# Fitting a helical minibinder to a DUF559 protein

This site on a DUF559 domain-containing protein from the Bacteroidota/Chlorobiota group posed a problem of mixed chemistry. Aromatic and aliphatic side chains lay beside arginines, lysines and histidines, so a binder had to cover oily surface while leaving polar groups with partners or access to water.

Target sequence: MVYKSRSTDDNLHLGANGKRFSDAKFMRKNPTETEKILWQALRNRQLKGYKFRRQHPLFHFIADFYCHEVKLVVEIDGDYHQDITQKEKDEGRTYELTKYDIKVIRFKNEEVLNNLNDVLTQITKFIKSIET

Starting binder sequence: GDEEFEELLEAIEDVESFVRREMRKSGKRVSARLWRRFYRLYRRYRRAIESGASRRRKARAFIRAYRALMRVLDAYNQ

The two are predicted to dock like this:
Amino acid sequence: MVYKSRSTDDNLHLGANGKRFSDAKFMRKNPTETEKILWQALRNRQLKGYKFRRQHPLFHFIADFYCHEVKLVVEIDGDYHQDITQKEKDEGRTYELTKYDIKVIRFKNEEVLNNLNDVLTQITKFIKSIET
Amino acid sequence: GDEEFEELLEAIEDVESFVRREMRKSGKRVSARLWRRFYRLYRRYRRAIESGASRRRKARAFIRAYRALMRVLDAYNQ
């Protein structure tokens, strides 16, 4: 994945997963099981009435979940084996989001799979901390 | 599904709002030509959704509109 301000069509990277953005990849991307589980709990304003969006493009990446009402990104971090490039992209994404006053909370796959209620509680608490 | 493309339309509008807000705060301007191209492609995308265009046509229209918006952002950050 190449993250640059002057990205061309094939070099525009939109995604937390480090995937290159393209017409074909964008339309064929399927959510992970973990993403499906969290989405079923977030959709339809189920979490305290907040509107979450899934696979939401933000600038030069795609957020797993985004709530515009409180400018909150929720990310599910996958397991990467020795992916230094992914760490660099995550850091650039955080800088860009902070520049626009967008907050990020991150969870591991295991947290969503094994402790979903705790994840939802943490998201709710984080939202309240943003609104104060 | 069609719900997916409506969600992506909202996403473009959210990002446009962020870009416009940043421009107002800074006073920096981006060329009207870049904005006009974005709005033309944004309208094409909206029409593709409303007309029930194929999934491939809606996806391509979205990508072109979003790339045009990113060119505005990139110019703003120069």

The 78-residue binder met the target with helices 1 and 3. Each design made one or two replacements in the current lead, the best version up to that point, and was compared with it. All structures and outcomes came from computation, not laboratory measurement.

## Helix 1 and its aromatic and basic neighbours

With F18→L in helix 1, the binder was predicted to bind far more tightly than the starting design. Phenylalanine had rested against target F59, H68, K71 and I102, and leucine kept all but I102. The binder shifted, bringing its D14 against target H56 and Y66, while its L8 left target F26 and its D74 lost a hydrogen bond to target H60. The smaller, still hydrophobic side chain may have let the helix settle more comfortably. This design became the current lead.

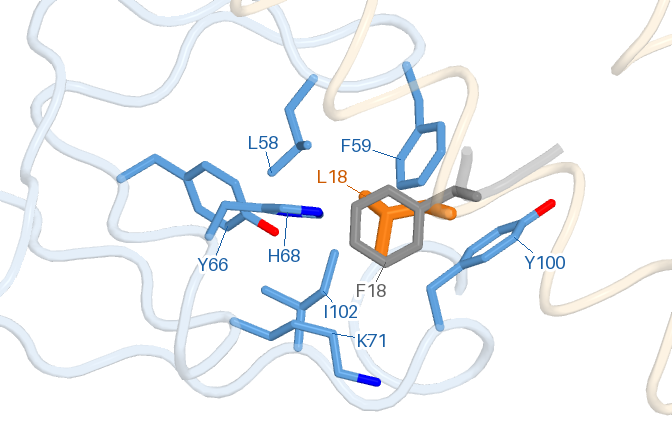
F18→L, with the old side chain gray, the new one orange, and target residues including F59, H68, K71 and I102 blue. Here and below, any dashes link polar atoms that lie close in one sampled model; the discussion ignores those that don't recur across predictions.

E7→S, near the start of helix 1, ranked about the same and was not kept. Glutamate had formed salt bridges with target R28 and R54, whereas serine only grazed R53. Those bridges may have been worth little, as is common for exposed ion pairs, or new contacts such as binder L8 with target F26 may have offset their loss.

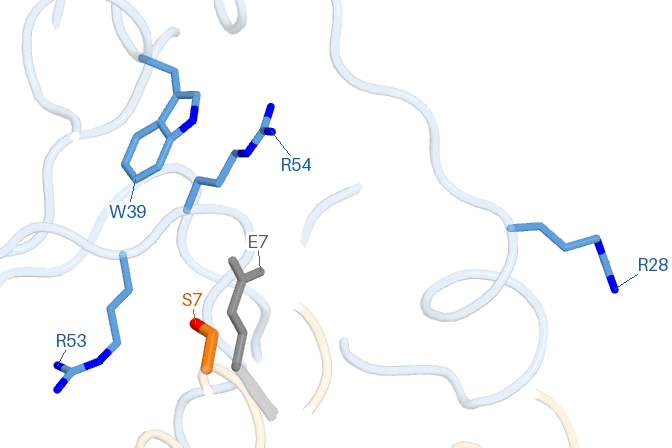
E7→S beside target R28, W39, R53 and R54.

## The middle of helix 3

The design carrying M70→F was expected to be a weaker binder than the current lead. Both side chains lay against target F59 and H60, and contacts were even added elsewhere, including a salt bridge from binder E10 to target K51. The contacts therefore did not explain the decline, although a rigid ring might have suited this loop less well than flexible methionine. M70 stayed.

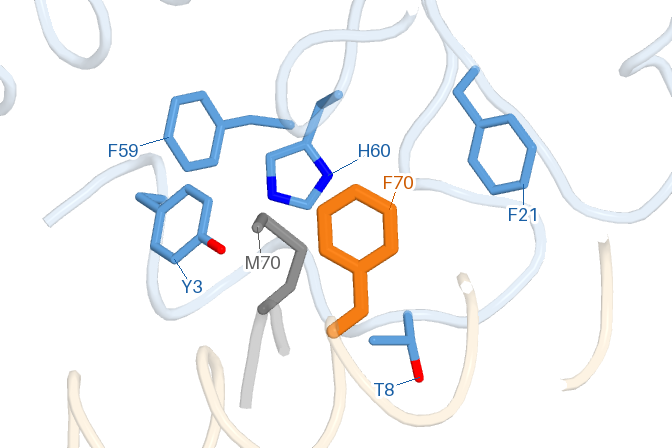
M70→F with target F21, F59 and H60 nearby.

R67→Y left the ranking essentially unchanged. Arginine had only brushed target D9, while tyrosine lay against Y3 and S5 near the start of the target chain. Reaching this extra surface brought no evident benefit, and the current lead kept its arginine.

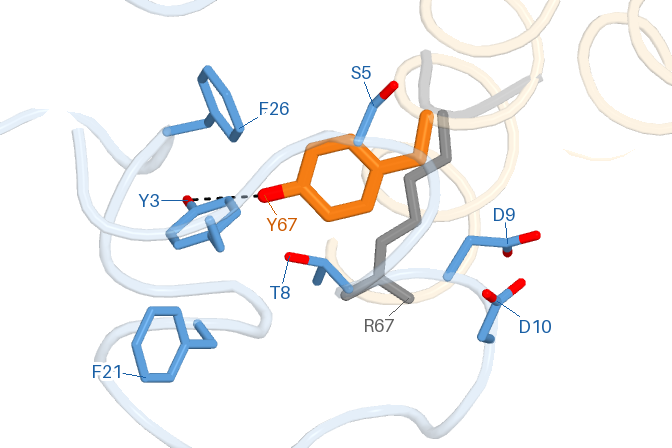
R67→Y near target Y3, S5 and D9.

## Around the target's arginines

Together, E10→W in helix 1 and F62→I in helix 3 ranked far worse and were dropped. Binder E10 had leaned on target R53 and formed a salt bridge with it, while binder F62 had made only glancing contact with target P57. The variant could not be placed reliably on the target, so its contacts were unknown. Exchanging a charge partner for a bulky ring could have hurt, as could reshaping position 62, but neither replacement was tested alone.

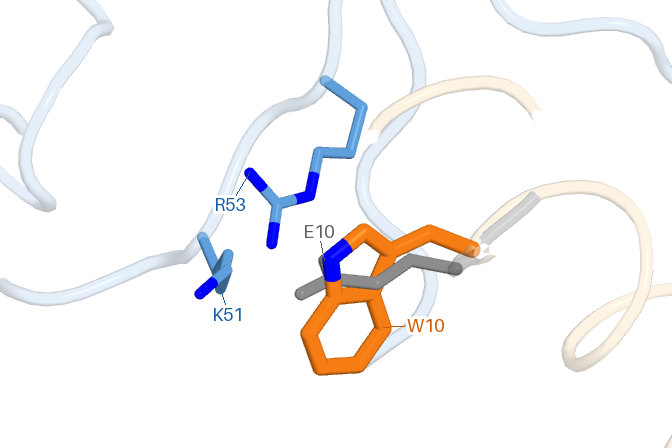
E10→W near target K51 and R53, with the variant superimposed on the earlier design's pose.

After E7→D, the binder was predicted to bind more tightly. Glutamate had paired with target R28 and R54; aspartate, one methylene shorter, paired with R28 and R53. The shorter reach may have placed the negative charge better among these arginines, at least in this version of the binder. D7 joined L18 in the current lead.

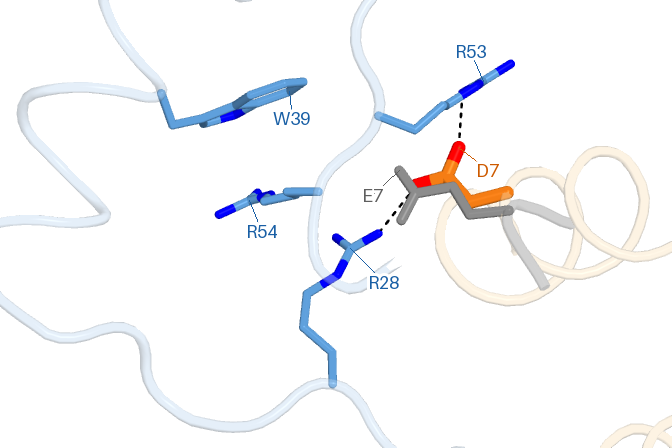
E7→D among target R28, W39, R53 and R54.

## Beside target F59 and Y100

Combining V19→I in helix 1 with L73→V in helix 3 gave a design expected to be a stronger binder. Binder V19 had scarcely reached target F59, but the larger isoleucine rested on target Y100. At position 73, valine preserved leucine's contact with F59. Binder N77 also moved its hydrogen bond from target K99 to Y100, although binder E22 approached the like-charged target D101 and binder D14 lay less snugly against target H56.

Redistributing hydrophobic bulk may have improved the fit around the two aromatic rings, but neither replacement could be credited separately. Both were carried forward.

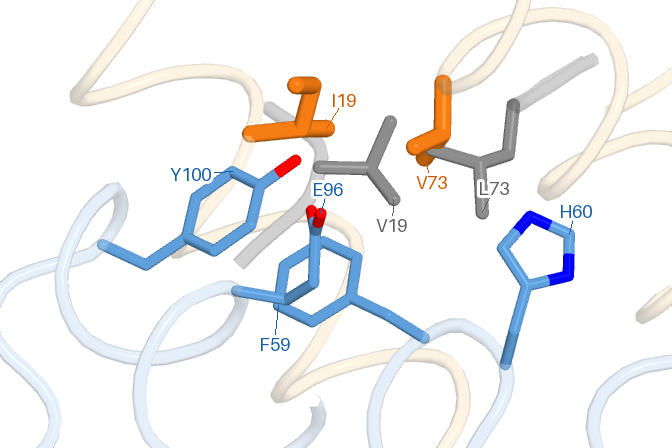
V19→I and L73→V with target F59, H60, E96 and Y100.

## The margins of the interface

S51→R in helix 2 made no appreciable difference to the ranking. Neither side chain held a lasting contact with the target, so the added charge apparently found no partner there, even though the binder changed position. Serine was retained.

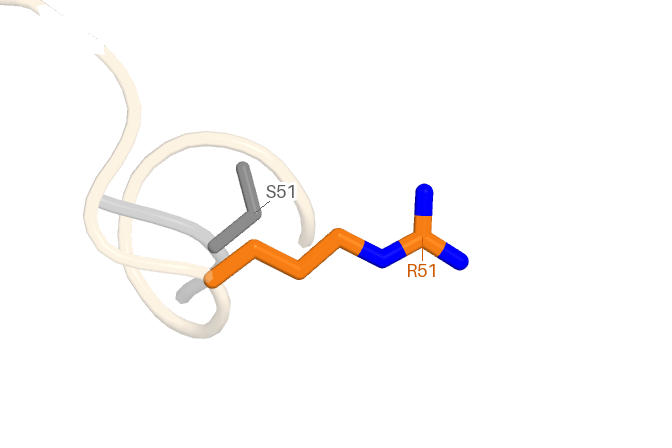
S51→R, with no target residue close enough to be drawn.

The design with S17→F in helix 1 and R55→M in helix 3 ranked level with the current lead. Serine had skimmed target H68, whereas phenylalanine lay against both H68 and K71. Position 55 had no stable target partner before or after. The binder moved, and its R21 gained a hydrogen bond to the backbone of target Y100. These extra contacts brought the pair no net advantage, and neither replacement was kept.

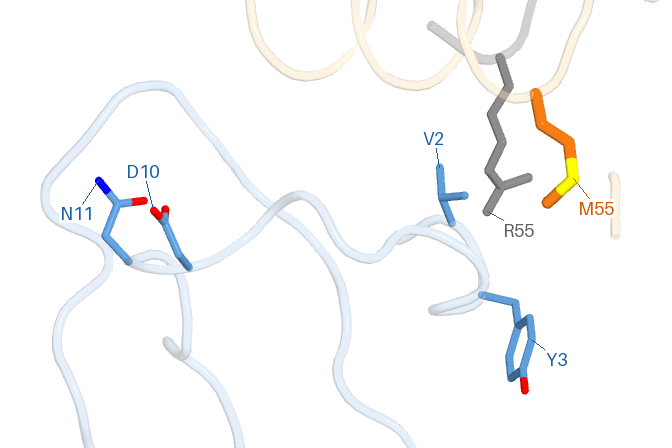
R55→M with target V2, Y3, D10 and N11.

## Helix 3 near target F21 and F26

With I63→R, predicted binding was about as tight as before. Isoleucine had touched D23 and F26 on a target helix, and arginine kept only the contact with D23, forming no salt bridge despite their opposite charges. The contact with F26 thus seemed dispensable. The current lead stayed as it was.

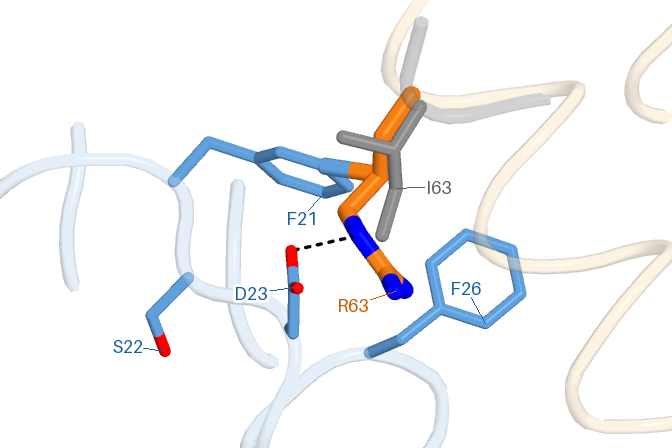
I63→R facing target F21, S22, D23 and F26.

A design pairing E4→Y in helix 1 with Y66→I in helix 3 was predicted to bind far more weakly. Binder position 4, previously without a steady partner, now reached target F26. Binder Y66, however, had nestled against target F21, P57 and F59 and hydrogen-bonded to the F59 backbone, and isoleucine retained only F21.

The binder shifted, losing the salt bridges from its D7 and K25 to target R53 and D101, respectively, while its D14 gained one to R53. Losing the tyrosine at 66 was a plausible cause, but this design could not separate the replacements. Both were discarded.

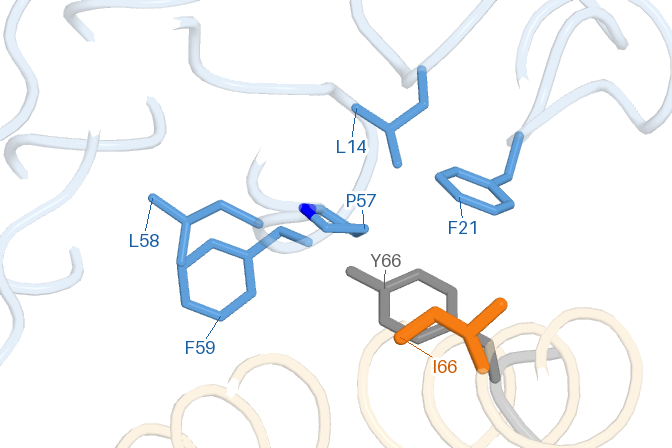
Y66→I in the paired design, with target F21, P57, L58 and F59.

I63→E ranked on a par with the current lead and was not adopted. Glutamate gave up isoleucine's contacts with target D23 and F26 without settling on others, while the binder moved and its D7 gained a salt bridge to target R28. Since either charge was tolerated, position 63 probably contributed little.

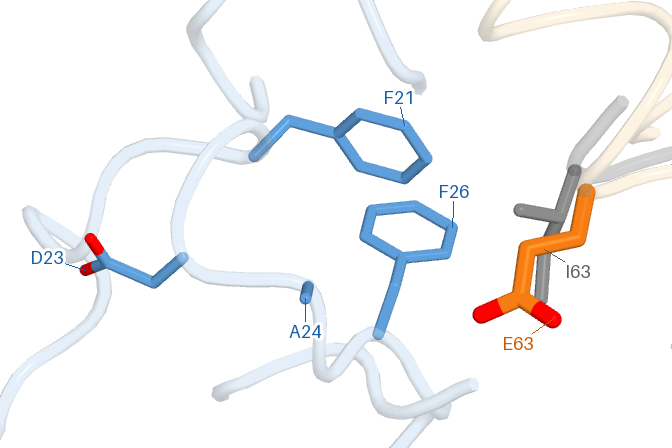
I63→E near target F21, D23, A24 and F26.

On its own, Y66→I ranked worse. Isoleucine touched target F26 in place of F21, P57 and F59, and its side chain could not hydrogen-bond to the F59 backbone. A new hydrogen bond from binder E4 to the backbone of target R28 did not make up the difference. Tyrosine's broad ring and hydroxyl appeared to suit this site, and it stayed. The decline was smaller than in the paired design, suggesting that E4→Y had added to the cost there.

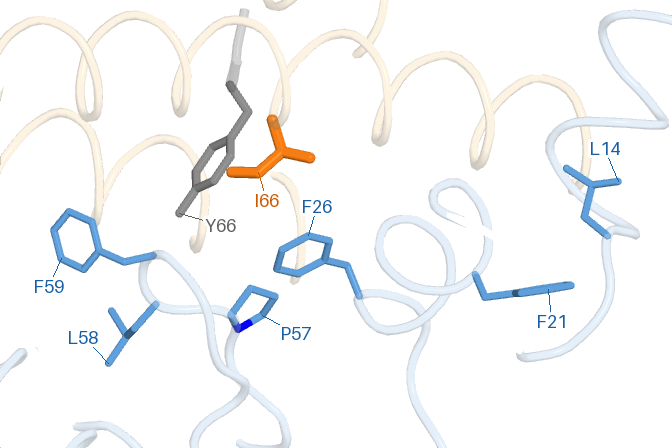
Y66→I alone, with target F21, F26, P57 and F59.

## The binder's acidic contacts

D14→L in helix 1 was expected to bind about as well as the current lead. Aspartate had hydrogen-bonded to target H56 and touched H68; leucine lay against target R53 and H68. The binder shifted, and its D7 lost the salt bridge to R53. New nonpolar contact may have balanced the lost polar interactions. D14 was retained.

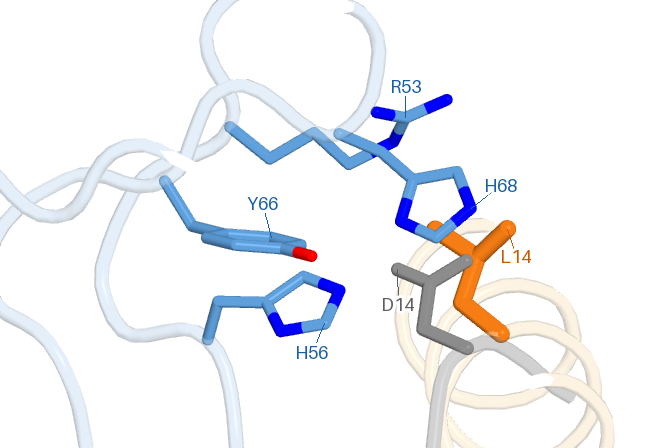
D14→L among target R53, H56, Y66 and H68.

The reversal D7→E ranked about the same, so aspartate remained. Glutamate traded the contact and salt bridge with target R53 for bridges to R28 and R54. Meanwhile, binder D14 paired with R53 and binder I63 reached target F21, which may have compensated. Aspartate's earlier advantage seemed to depend on the rest of the binder.

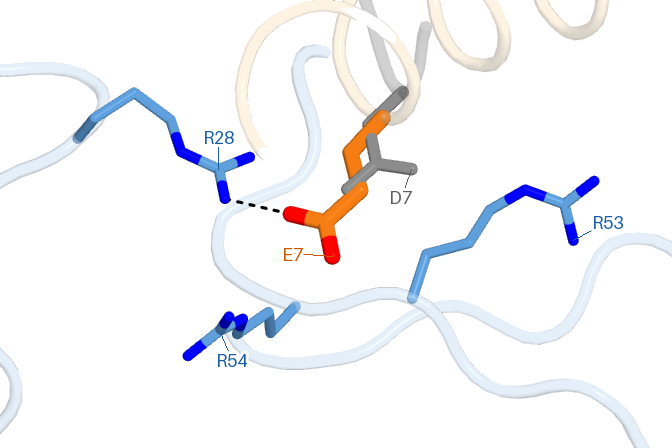
D7→E beside target R28, R53 and R54.

D74→E, toward the end of helix 3, left predicted binding much as it was and was not carried forward. Aspartate had hydrogen-bonded to target H60, which the longer glutamate only brushed. That bond was probably a minor contributor, consistent with its temporary loss when L18 was introduced.

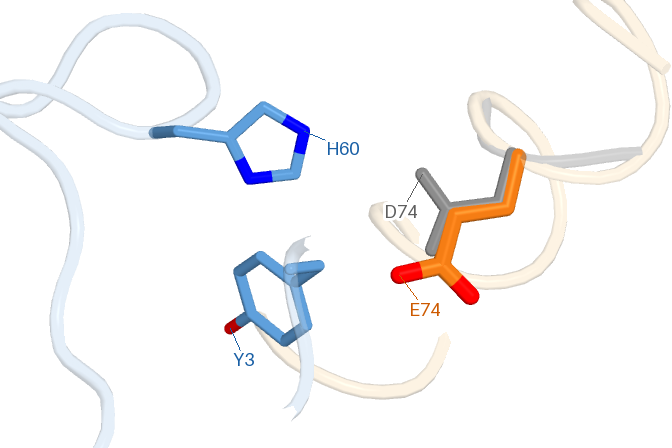
D74→E near target Y3 and H60, with the old binder superimposed on the new pose.

## The interface as a whole

The best design overall carried F18→L, E7→D, V19→I and L73→V. It ranked far better than the starting binder, and its interface was modelled with confidence.

Its sequence: GDEEFEDLLEAIEDVESLIRREMRKSGKRVSARLWRRFYRLYRRYRRAIESGASRRRKARAFIRAYRALMRVVDAYNQ

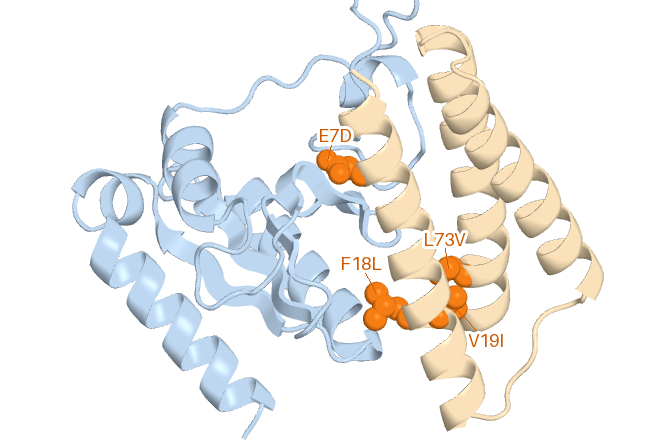
The whole final complex, with the target pale blue, the binder pale orange, and side chains that differ from the start as orange spheres.

The predictions favored a hydrophobic cradle around target F59, built from binder V15, L18, Y66, M70 and V73, with binder L8 and A11 covering the neighbouring target P57. The clearest preferences were for leucine over phenylalanine at binder position 18, methionine over phenylalanine at 70, and tyrosine over isoleucine at 66, where it offered both a ring and a hydrogen bond to the target backbone. Binder I19, against target Y100, and V73 were favored as a pair.

Around this core, the favored design set acidic D7 and E10 against target R53, with E10 also reaching target K51. Aspartate's edge at 7 depended on context, while binder positions 14, 51, 63, 67 and 74 tolerated the replacements tried. The predictions argued against phenylalanine at 18 or 70, against shortening binder Y66 to isoleucine, especially alongside E4→Y, and against combining E10→W with F62→I. They favored well-sized side chains around target F59 and Y100 over extra contacts at the margins.